Client: The target is a DUF2594 domain-containing protein from Acinetobacter, and the binder is a 75-residue minibinder.
Target sequence: MNIVKTQEEAVKEHLVSCISLIKDLSRNLKLEGSNLEFAIEQFNKPVAEMNIKELALLNEMLIGACLKQIA
Starting binder, the first current lead: FEELLRELERLRRELREASTAPDARSPEGFARMAKLLRQIREVTIKLVKEVQGPDSEEFLEKIKIVRAIIEMFKP

Structure prediction before any mutation:
């Protein structure tokens, strides 16, 4: 329990940072935001309340939305 | 595990630097950021699998569904 929780907290911290970075990047580059907003709405809760699976899925959607615009 | 965390931290730093560079909106800048985003995606999935262990099958299935939805996104 405690060992998994410690590693889990480390990964969650990085995922929160990734999500914030992608949102900042989209804003600074003036990327179209409707797909990002759609992704955020699917979870209907603050990032701070998300578990590791939810954070990873949101991260995947945000990366995908960005890649559709810049790749 | 520790190596993957360090790699993710480095990739995030490089992505932020690329996104604030003067040429970030150039074709070369976009390509650089796209490469970094794909690398972050790969490392992230590996880290989550290591933490979830035997419970990762559901997560991986949801990743497949999300990727299918993303294909429907407009460029």
């Amino acid at each position: 329990m405690n060992i998994v929780k410690t590693q889990e907290e480390a990964v969650k911290e990085h995922l929160v940072s990734c999500i914030s970075l992608i949102k900042d990047l989209s804003r600074n580059l003036k990327l179209e935001g409707s797909n990002l907003e759609f992704a955020i709405e699917q979870f209907n809760k603050p990032v701070a309340e998300m578990n590791i699976k939810e954070l990873a899925l949101l991260n995947e959607m945000l990366i995908g939305a960005c890649l559709k615009q810049i790749a | 595990f520790e190596e993957l965390l360090r790699e993710l931290e480095r990739l995030r730093r490089e992505l932020r630097e690329a996104s604030t560079a003067p040429d970030a909106r150039s074709p070369e800048g976009f390509a650089r950021m796209a490469k970094l985003l794909r690398q972050i995606r790969e490392v992230t999935i590996k880290l989550v699998k290591e933490v979830q262990g035997p419970d990762s099958e559901e997560f991986l299935e949801k990743i497949k569904i999300v990727r299918a939805i993303i294909e429907m996104f407009k460029p």
Every structure and every effect on binding discussed here comes from a prediction model, not from a laboratory measurement. First variant: are the replacements Arg38 to Met and Lys74 to Leu, taken together, an upgrade?

Consultant: No, a predicted downgrade. On the binder's second helix, Met38 still rests against target Leu67, as Arg38 did. In the tail, Lys74 only grazes target Asn35 and Lys68, whereas Leu74 lies against both and forms a backbone hydrogen bond to Lys68. Neighbouring Phe73 gives up that same backbone bond and its contact with Asn35, so the gain may be largely a trade.

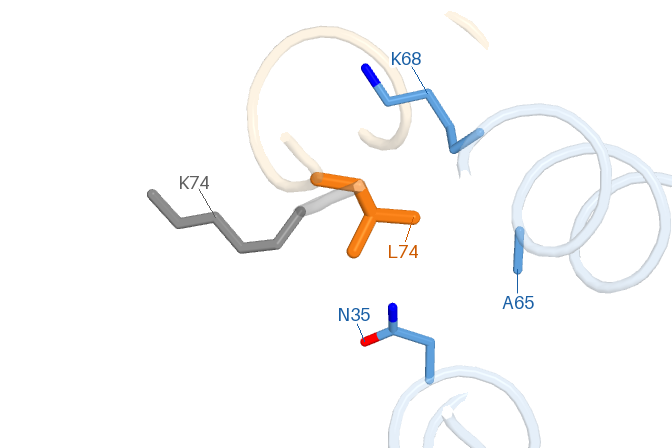
Binder Lys74 to Leu, with the old side chain in gray, the new one in orange, and target residues Asn35, Ala65 and Lys68 in blue. Each close-up shows one of several predicted models, with close polar atoms joined by dashes; the text follows the consensus of the predictions, so the two can differ.

Client: True or false: Ile45 to Asn with Val48 to Phe would boost the binder's affinity for the target.

Consultant: False; predicted affinity goes down. Both positions are on the second helix. Ile45 has only a marginal contact with target Glu60, and Asn45 has none that lasts. Val48 touches target Ile52, while Phe48 also reaches Lys53 and Ala56. Elsewhere, binder Leu5 and Glu9 lose target His14, and Arg41 loses its packing against Glu60. The bulkier Phe may disturb its surroundings, but the pair can't be separated.

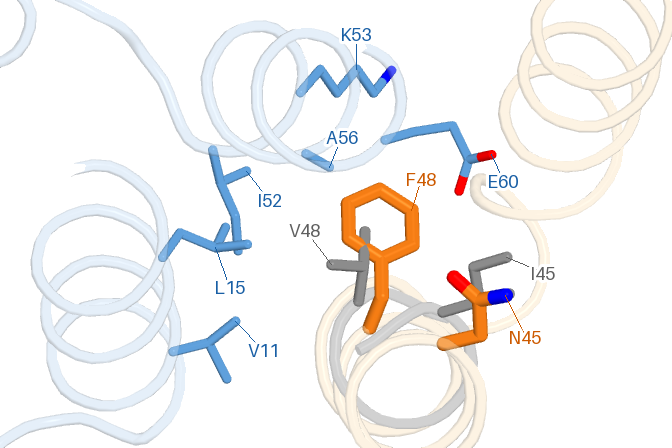
Binder Val48 to Phe and Ile45 to Asn, near target residues Val11, Leu15, Ile52, Lys53, Ala56 and Glu60.

Client: Do Leu37 to Ile and Leu47 to Met leave binding unchanged?

Consultant: No, binding is predicted to go down. Yet both second-helix residues keep their partners: position 37 still meets target Ile22, Ile63 and Leu67, and position 47 still meets Val11. The changes are elsewhere, with binder Leu5 and Glu9 leaving target His14 and Val48 leaving Ile52, while Thr44 gains a hydrogen bond to His14. These contacts don't clearly explain the drop.

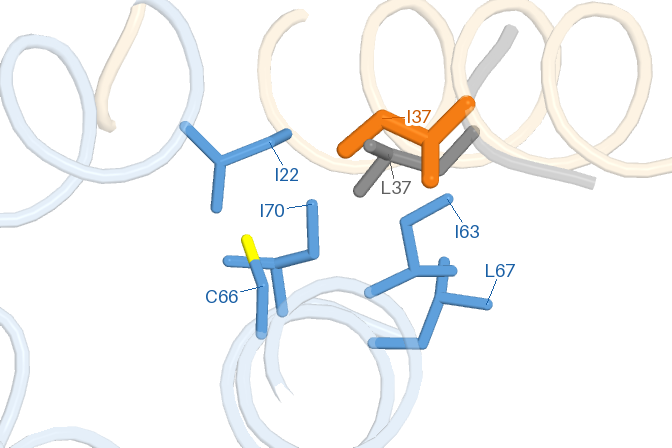
Binder Leu37 to Ile, near target residues Ile22, Ile63, Cys66, Leu67 and Ile70.

Client: I'm worried that Thr44 to Ile plus Phe73 to Leu might wreck binding. Should I be?

Consultant: No, the prediction is about level, so the current lead stays. On the second helix, Thr44 touches target Leu15; Ile44 adds Ala56 and Asn59. In the tail, Leu73 keeps the contact with Asn35 and the backbone hydrogen bond to Lys68, but loses packing against Phe38, Ala65 and Lys68. A gain at 44 may be offsetting a loss at 73, where the smaller side chain covers less.

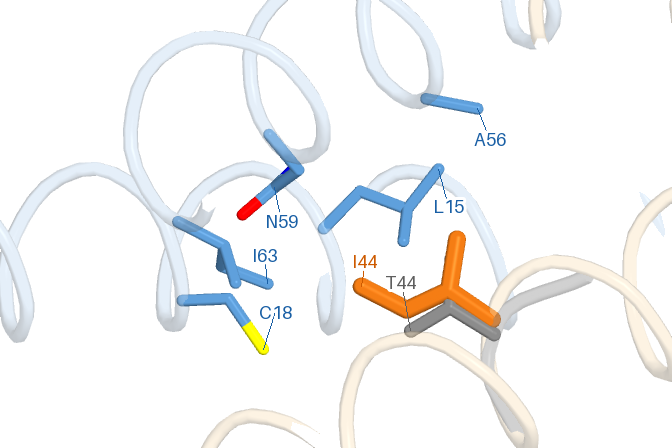
Binder Thr44 to Ile, near target residues Leu15, Cys18, Ala56, Asn59 and Ile63.

Client: Before I put Leu15 to Tyr and Ile70 to Phe on the order sheet, tell me: do they hurt binding to the target?

Consultant: Yes, predicted binding suffers badly. Tyr15, on the first helix, still touches target Leu21 and Leu25. Phe70, on the third, keeps Met61 and Gly64 but swaps Lys68 for Ala65. Binder Asp55 also loses its salt bridge with target Lys53. Both replacements bring in larger aromatic rings, which may crowd surfaces that suit Leu and Ile, though neither was tried alone.

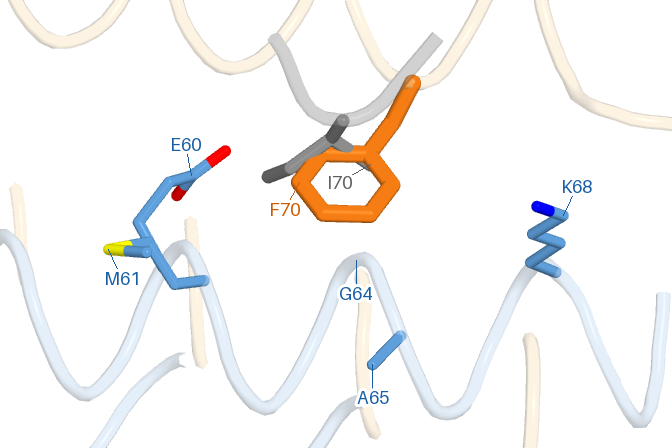
Binder Ile70 to Phe, near target residues Glu60, Met61, Gly64, Ala65 and Lys68.

Client: Are Phe59 to Ile and Arg67 to Ala an upgrade?

Consultant: No, a severe predicted downgrade. Both sit on the third helix. Phe59 lies against target Ala56; Ile59 contacts Lys53 instead. Arg67 forms a salt bridge with target Glu60, and Ala67 scarcely meets that residue. Losing the positive charge opposite Glu60 probably costs something, but the aromatic ring disappears in the same variant, so the blame can't be divided.

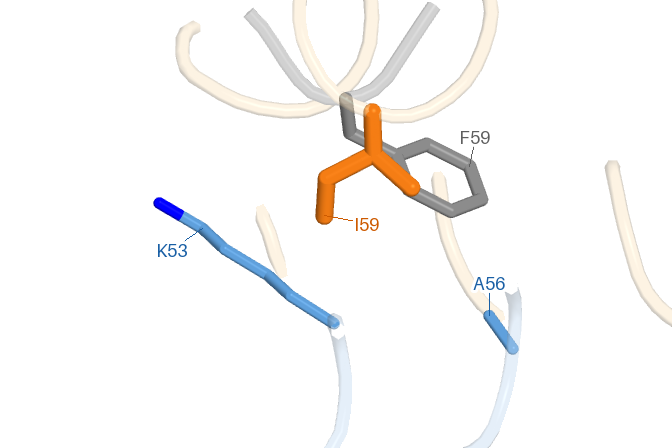
Binder Phe59 to Ile, near target residues Lys53 and Ala56.

Client: True or false: Phe1 to Leu with Pro75 to Asn would boost the binder's affinity for the target.

Consultant: True, predicted affinity goes up, and both replacements carry forward into a new current lead. At the start of the chain, Phe1 touches target Gln7 and Val11, while Leu1 keeps only Gln7. At the far end, position 75 has just a glancing contact with Lys68 before and after. Binder Thr44 gains Ala56, but Arg41 loses its salt bridge with Glu60. The contacts don't account for the improvement.

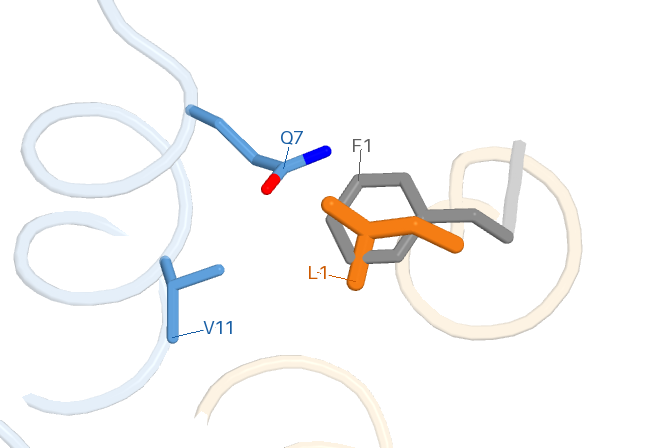
Binder Phe1 to Leu, near target residues Gln7 and Val11.

Client: On that new lead, do Leu5 to Glu and Phe59 to Met leave binding unchanged?

Consultant: No, binding is predicted to go down. On the first helix, Leu5 packs against target Val11 and His14; Glu5 keeps His14, adding a hydrogen bond, but loses Val11. On the third, Met59 holds Lys53 and Ala56 but loses Leu57. A charged side chain is probably a poor substitute for Leu beside Val11, though Met59 may share the cost.

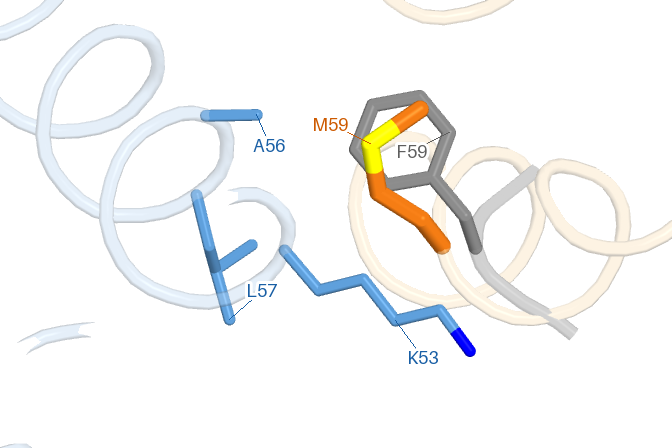
Binder Phe59 to Met, near target residues Lys53, Ala56 and Leu57.

Client: I'm worried that Thr44 to Tyr and Phe73 to Ser might wreck binding. Should I be?

Consultant: Yes, binding is predicted to worsen. Tyr44 looks busy: it keeps target Leu15, Ala56 and Asn59, adds Ile63, and exchanges a hydrogen bond to Asn59 for bonds to Glu60. Ser73, however, loses Phe73's packing against Asn35, Phe38, Ala65 and Lys68, leaving a backbone hydrogen bond to Lys68. Small, polar Ser probably can't replace that nonpolar cover, though Tyr44 isn't cleared.

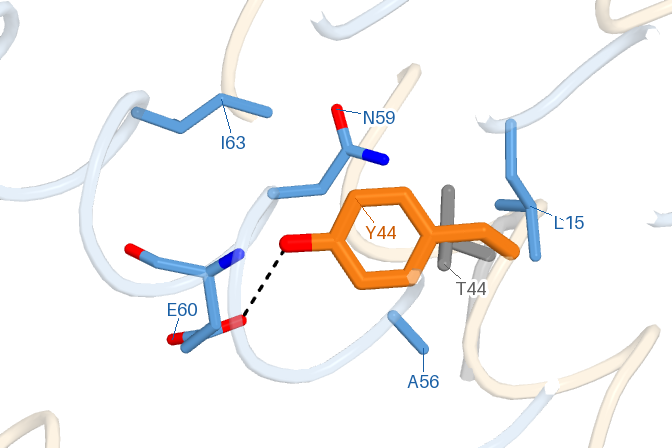
Binder Thr44 to Tyr, near target residues Leu15, Ala56, Asn59, Glu60 and Ile63.

Client: Before I put Arg16 to Thr and Val66 to Lys on the order sheet, tell me: do they hurt binding to the target?

Consultant: Yes, predicted binding suffers. Arg16, on the first helix, lies along target Leu21, which the shorter Thr16 hardly reaches. Val66, on the third, packs against Glu60 and Met61; Lys66 keeps only Met61 and shows no salt bridge with Glu60. Binder Arg41 does regain its own salt bridge there. Reduced coverage at both positions may explain the result, without saying which matters more.

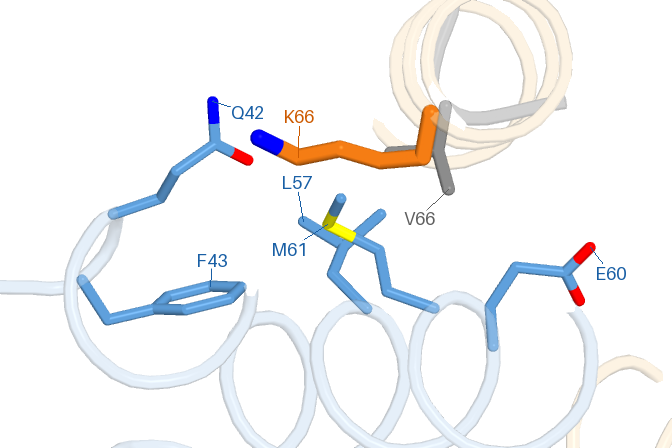
Binder Val66 to Lys, near target residues Gln42, Phe43, Leu57, Glu60 and Met61.

Client: Are Leu1 to Met and Thr44 to Ile an upgrade?

Consultant: Yes, a predicted upgrade, and both replacements join Asn75 in the new current lead. Met1 touches target Gln7, just as Leu1 did. Ile44 keeps Leu15, Ala56 and Asn59 but gives up Thr44's hydrogen bond to Asn59. Binder Arg41 also recovers its salt bridge with Glu60. Nonpolar Ile probably suits Leu15 and Ala56 better than Thr, but Met1 may contribute too.

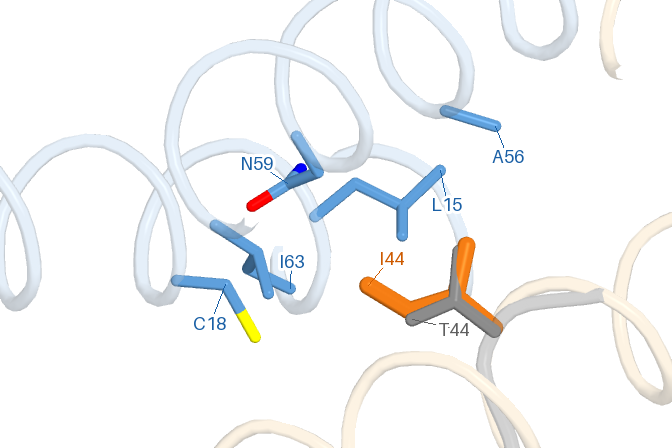
Binder Thr44 to Ile, near target residues Leu15, Cys18, Ala56, Asn59 and Ile63.

Client: True or false: Glu58 to Ala with Phe73 to Gln would boost the binder's affinity for the target.

Consultant: False; predicted affinity goes down. On the third helix, Glu58 forms a salt bridge with target Lys53, and Ala58 has no steady contact. In the tail, Phe73 covers Asn35, Phe38, Ala65 and Lys68; Gln73 only brushes Asn35, Phe38 and Lys68. Polar Gln is probably a weak stand-in for an aromatic ring, but the lost salt bridge may also count.

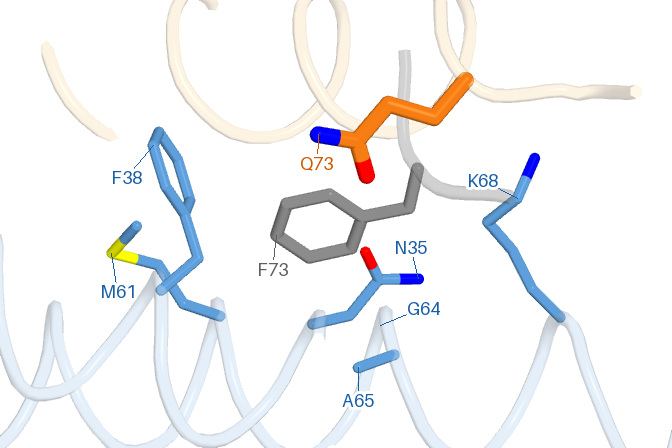
Binder Phe73 to Gln, near target residues Asn35, Phe38, Met61, Gly64, Ala65 and Lys68.

Client: Do Arg41 to Lys and Glu58 to Pro leave binding unchanged?

Consultant: Yes, predicted binding is about the same, so the current lead stays. Lys41 keeps everything Arg41 had: packing against target Glu60 and Ile63, and the salt bridge with Glu60. Pro58 loses the salt bridge with Lys53, while binder Asp55 gains a backbone hydrogen bond to that residue. Retaining the positive charge at 41 probably helps this variant hold level.

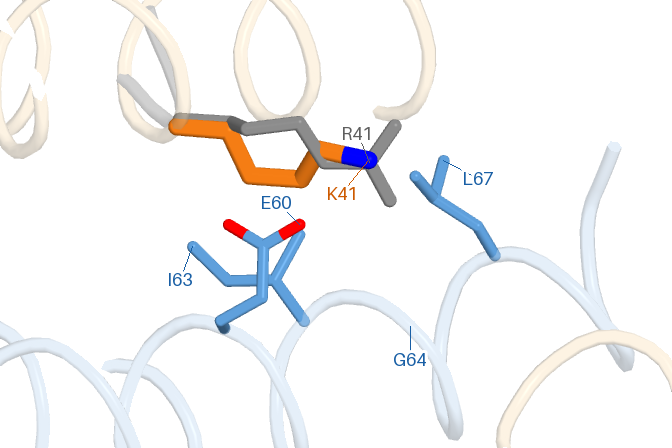
Binder Arg41 to Lys, near target residues Glu60, Ile63, Gly64 and Leu67.

Client: I'm worried that Leu5 to Tyr and Arg41 to Tyr might wreck binding. Should I be?

Consultant: Yes, binding is predicted to worsen sharply. Tyr5 keeps target Val11 and His14 and even adds Ala10. Tyr41 still touches Glu60 but loses Ile63 and the salt bridge. Tyr is normally uncharged, so it can't replace Arg's attraction to Glu60; that is a likely part of the drop, though Tyr5 can't be excluded.

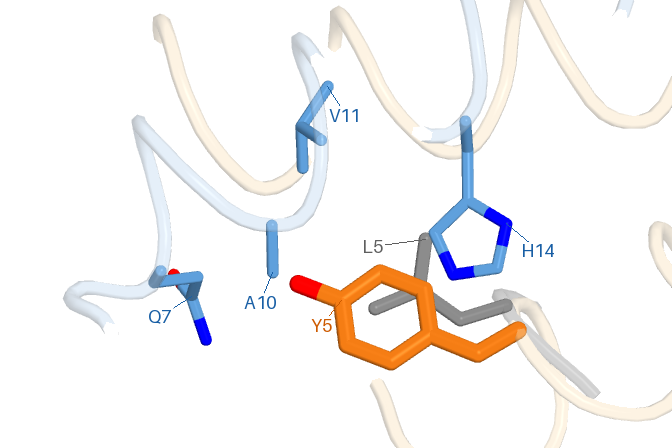
Binder Leu5 to Tyr, near target residues Gln7, Ala10, Val11 and His14.

Client: Before I put Phe30 to Lys and Phe59 to Ala on the order sheet, tell me: do they hurt binding to the target?

Consultant: Yes, predicted binding suffers heavily. Lys30, on the second helix, still rests against target Ile70, but it puts a charge where a nonpolar ring was and lies near the binder's own Arg25. Ala59 keeps Lys53 and loses Ala56 and Leu57. The loss of two large nonpolar side chains is a plausible cause, with the shares unknown.

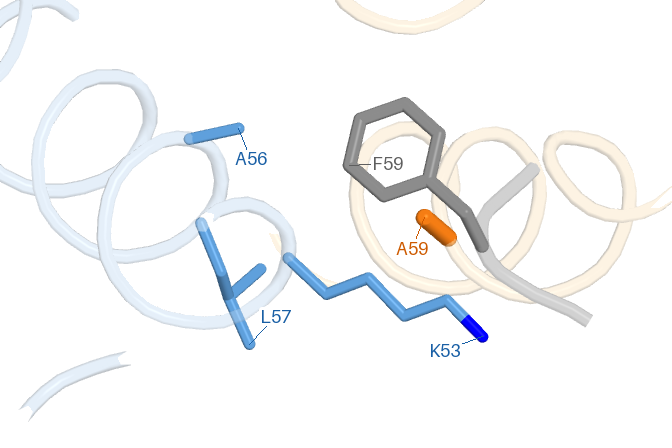
Binder Phe59 to Ala, near target residues Lys53, Ala56 and Leu57.

Client: Are Leu5 to Ser and Leu15 to Val an upgrade?

Consultant: No, more of a sidegrade by prediction, so neither is carried forward. Ser5 loses target Val11 but keeps His14 and adds a hydrogen bond to it. Val15 still meets Leu21 and Leu25. Binder Leu8 and Glu9 gain His14, while Ile70 loses Glu60. These small gains and losses may roughly cancel.

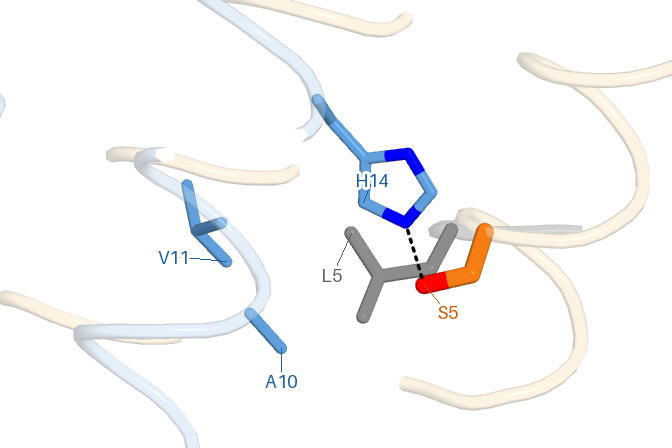
Binder Leu5 to Ser, near target residues Ala10, Val11 and His14.

Client: Which design is the overall best, then?

Consultant: The lead carrying Phe1 to Met, Thr44 to Ile and Pro75 to Asn, predicted to bind far better than the starting binder.
Final binder: MEELLRELERLRRELREASTAPDARSPEGFARMAKLLRQIREVIIKLVKEVQGPDSEEFLEKIKIVRAIIEMFKN

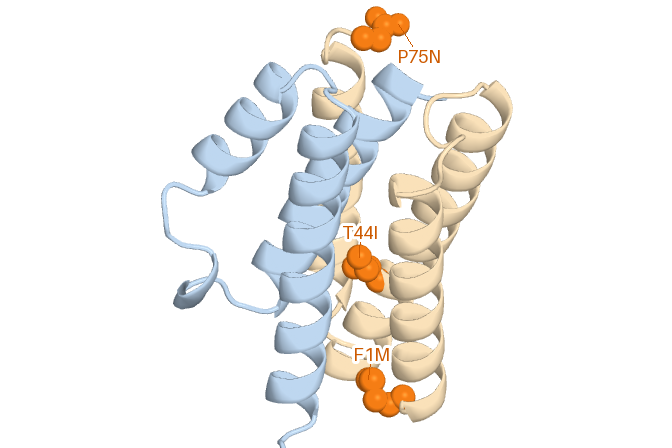
The whole final complex, with the target in pale blue, the binder in pale orange, and the side chains that differ from the start as orange spheres.

Client: What does this target want from a binder?

Consultant: The predictions favor nonpolar cover with well-placed charges around it. At binder position 59, keep Phe against target Lys53, Ala56 and Leu57: Ile, Met and Ala all appear in weaker variants, though always with a second replacement. Phe also looks best at 73, over Asn35, Phe38, Ala65 and Lys68; Ser and Gln accompany losses, while Leu holds level alongside Ile44. At 44, Ile suits Leu15, Ala56 and Asn59.

Facing target Glu60, position 41 wants a positive charge, Arg or Lys, and Arg67 is worth keeping. Glu58's salt bridge with Lys53 seems less critical, since Pro58 appears in a level variant. Position 15 favors Leu or Val over Tyr. Position 5 accepts Leu or perhaps Ser, with Glu and Tyr less promising. At position 1, Leu and Met both appear in improved designs.

Avoid trimming the large nonpolar side chains, placing a charge at 30, or enlarging 70 to Phe. Because every variant pairs two replacements, these remain leanings, not isolated effects.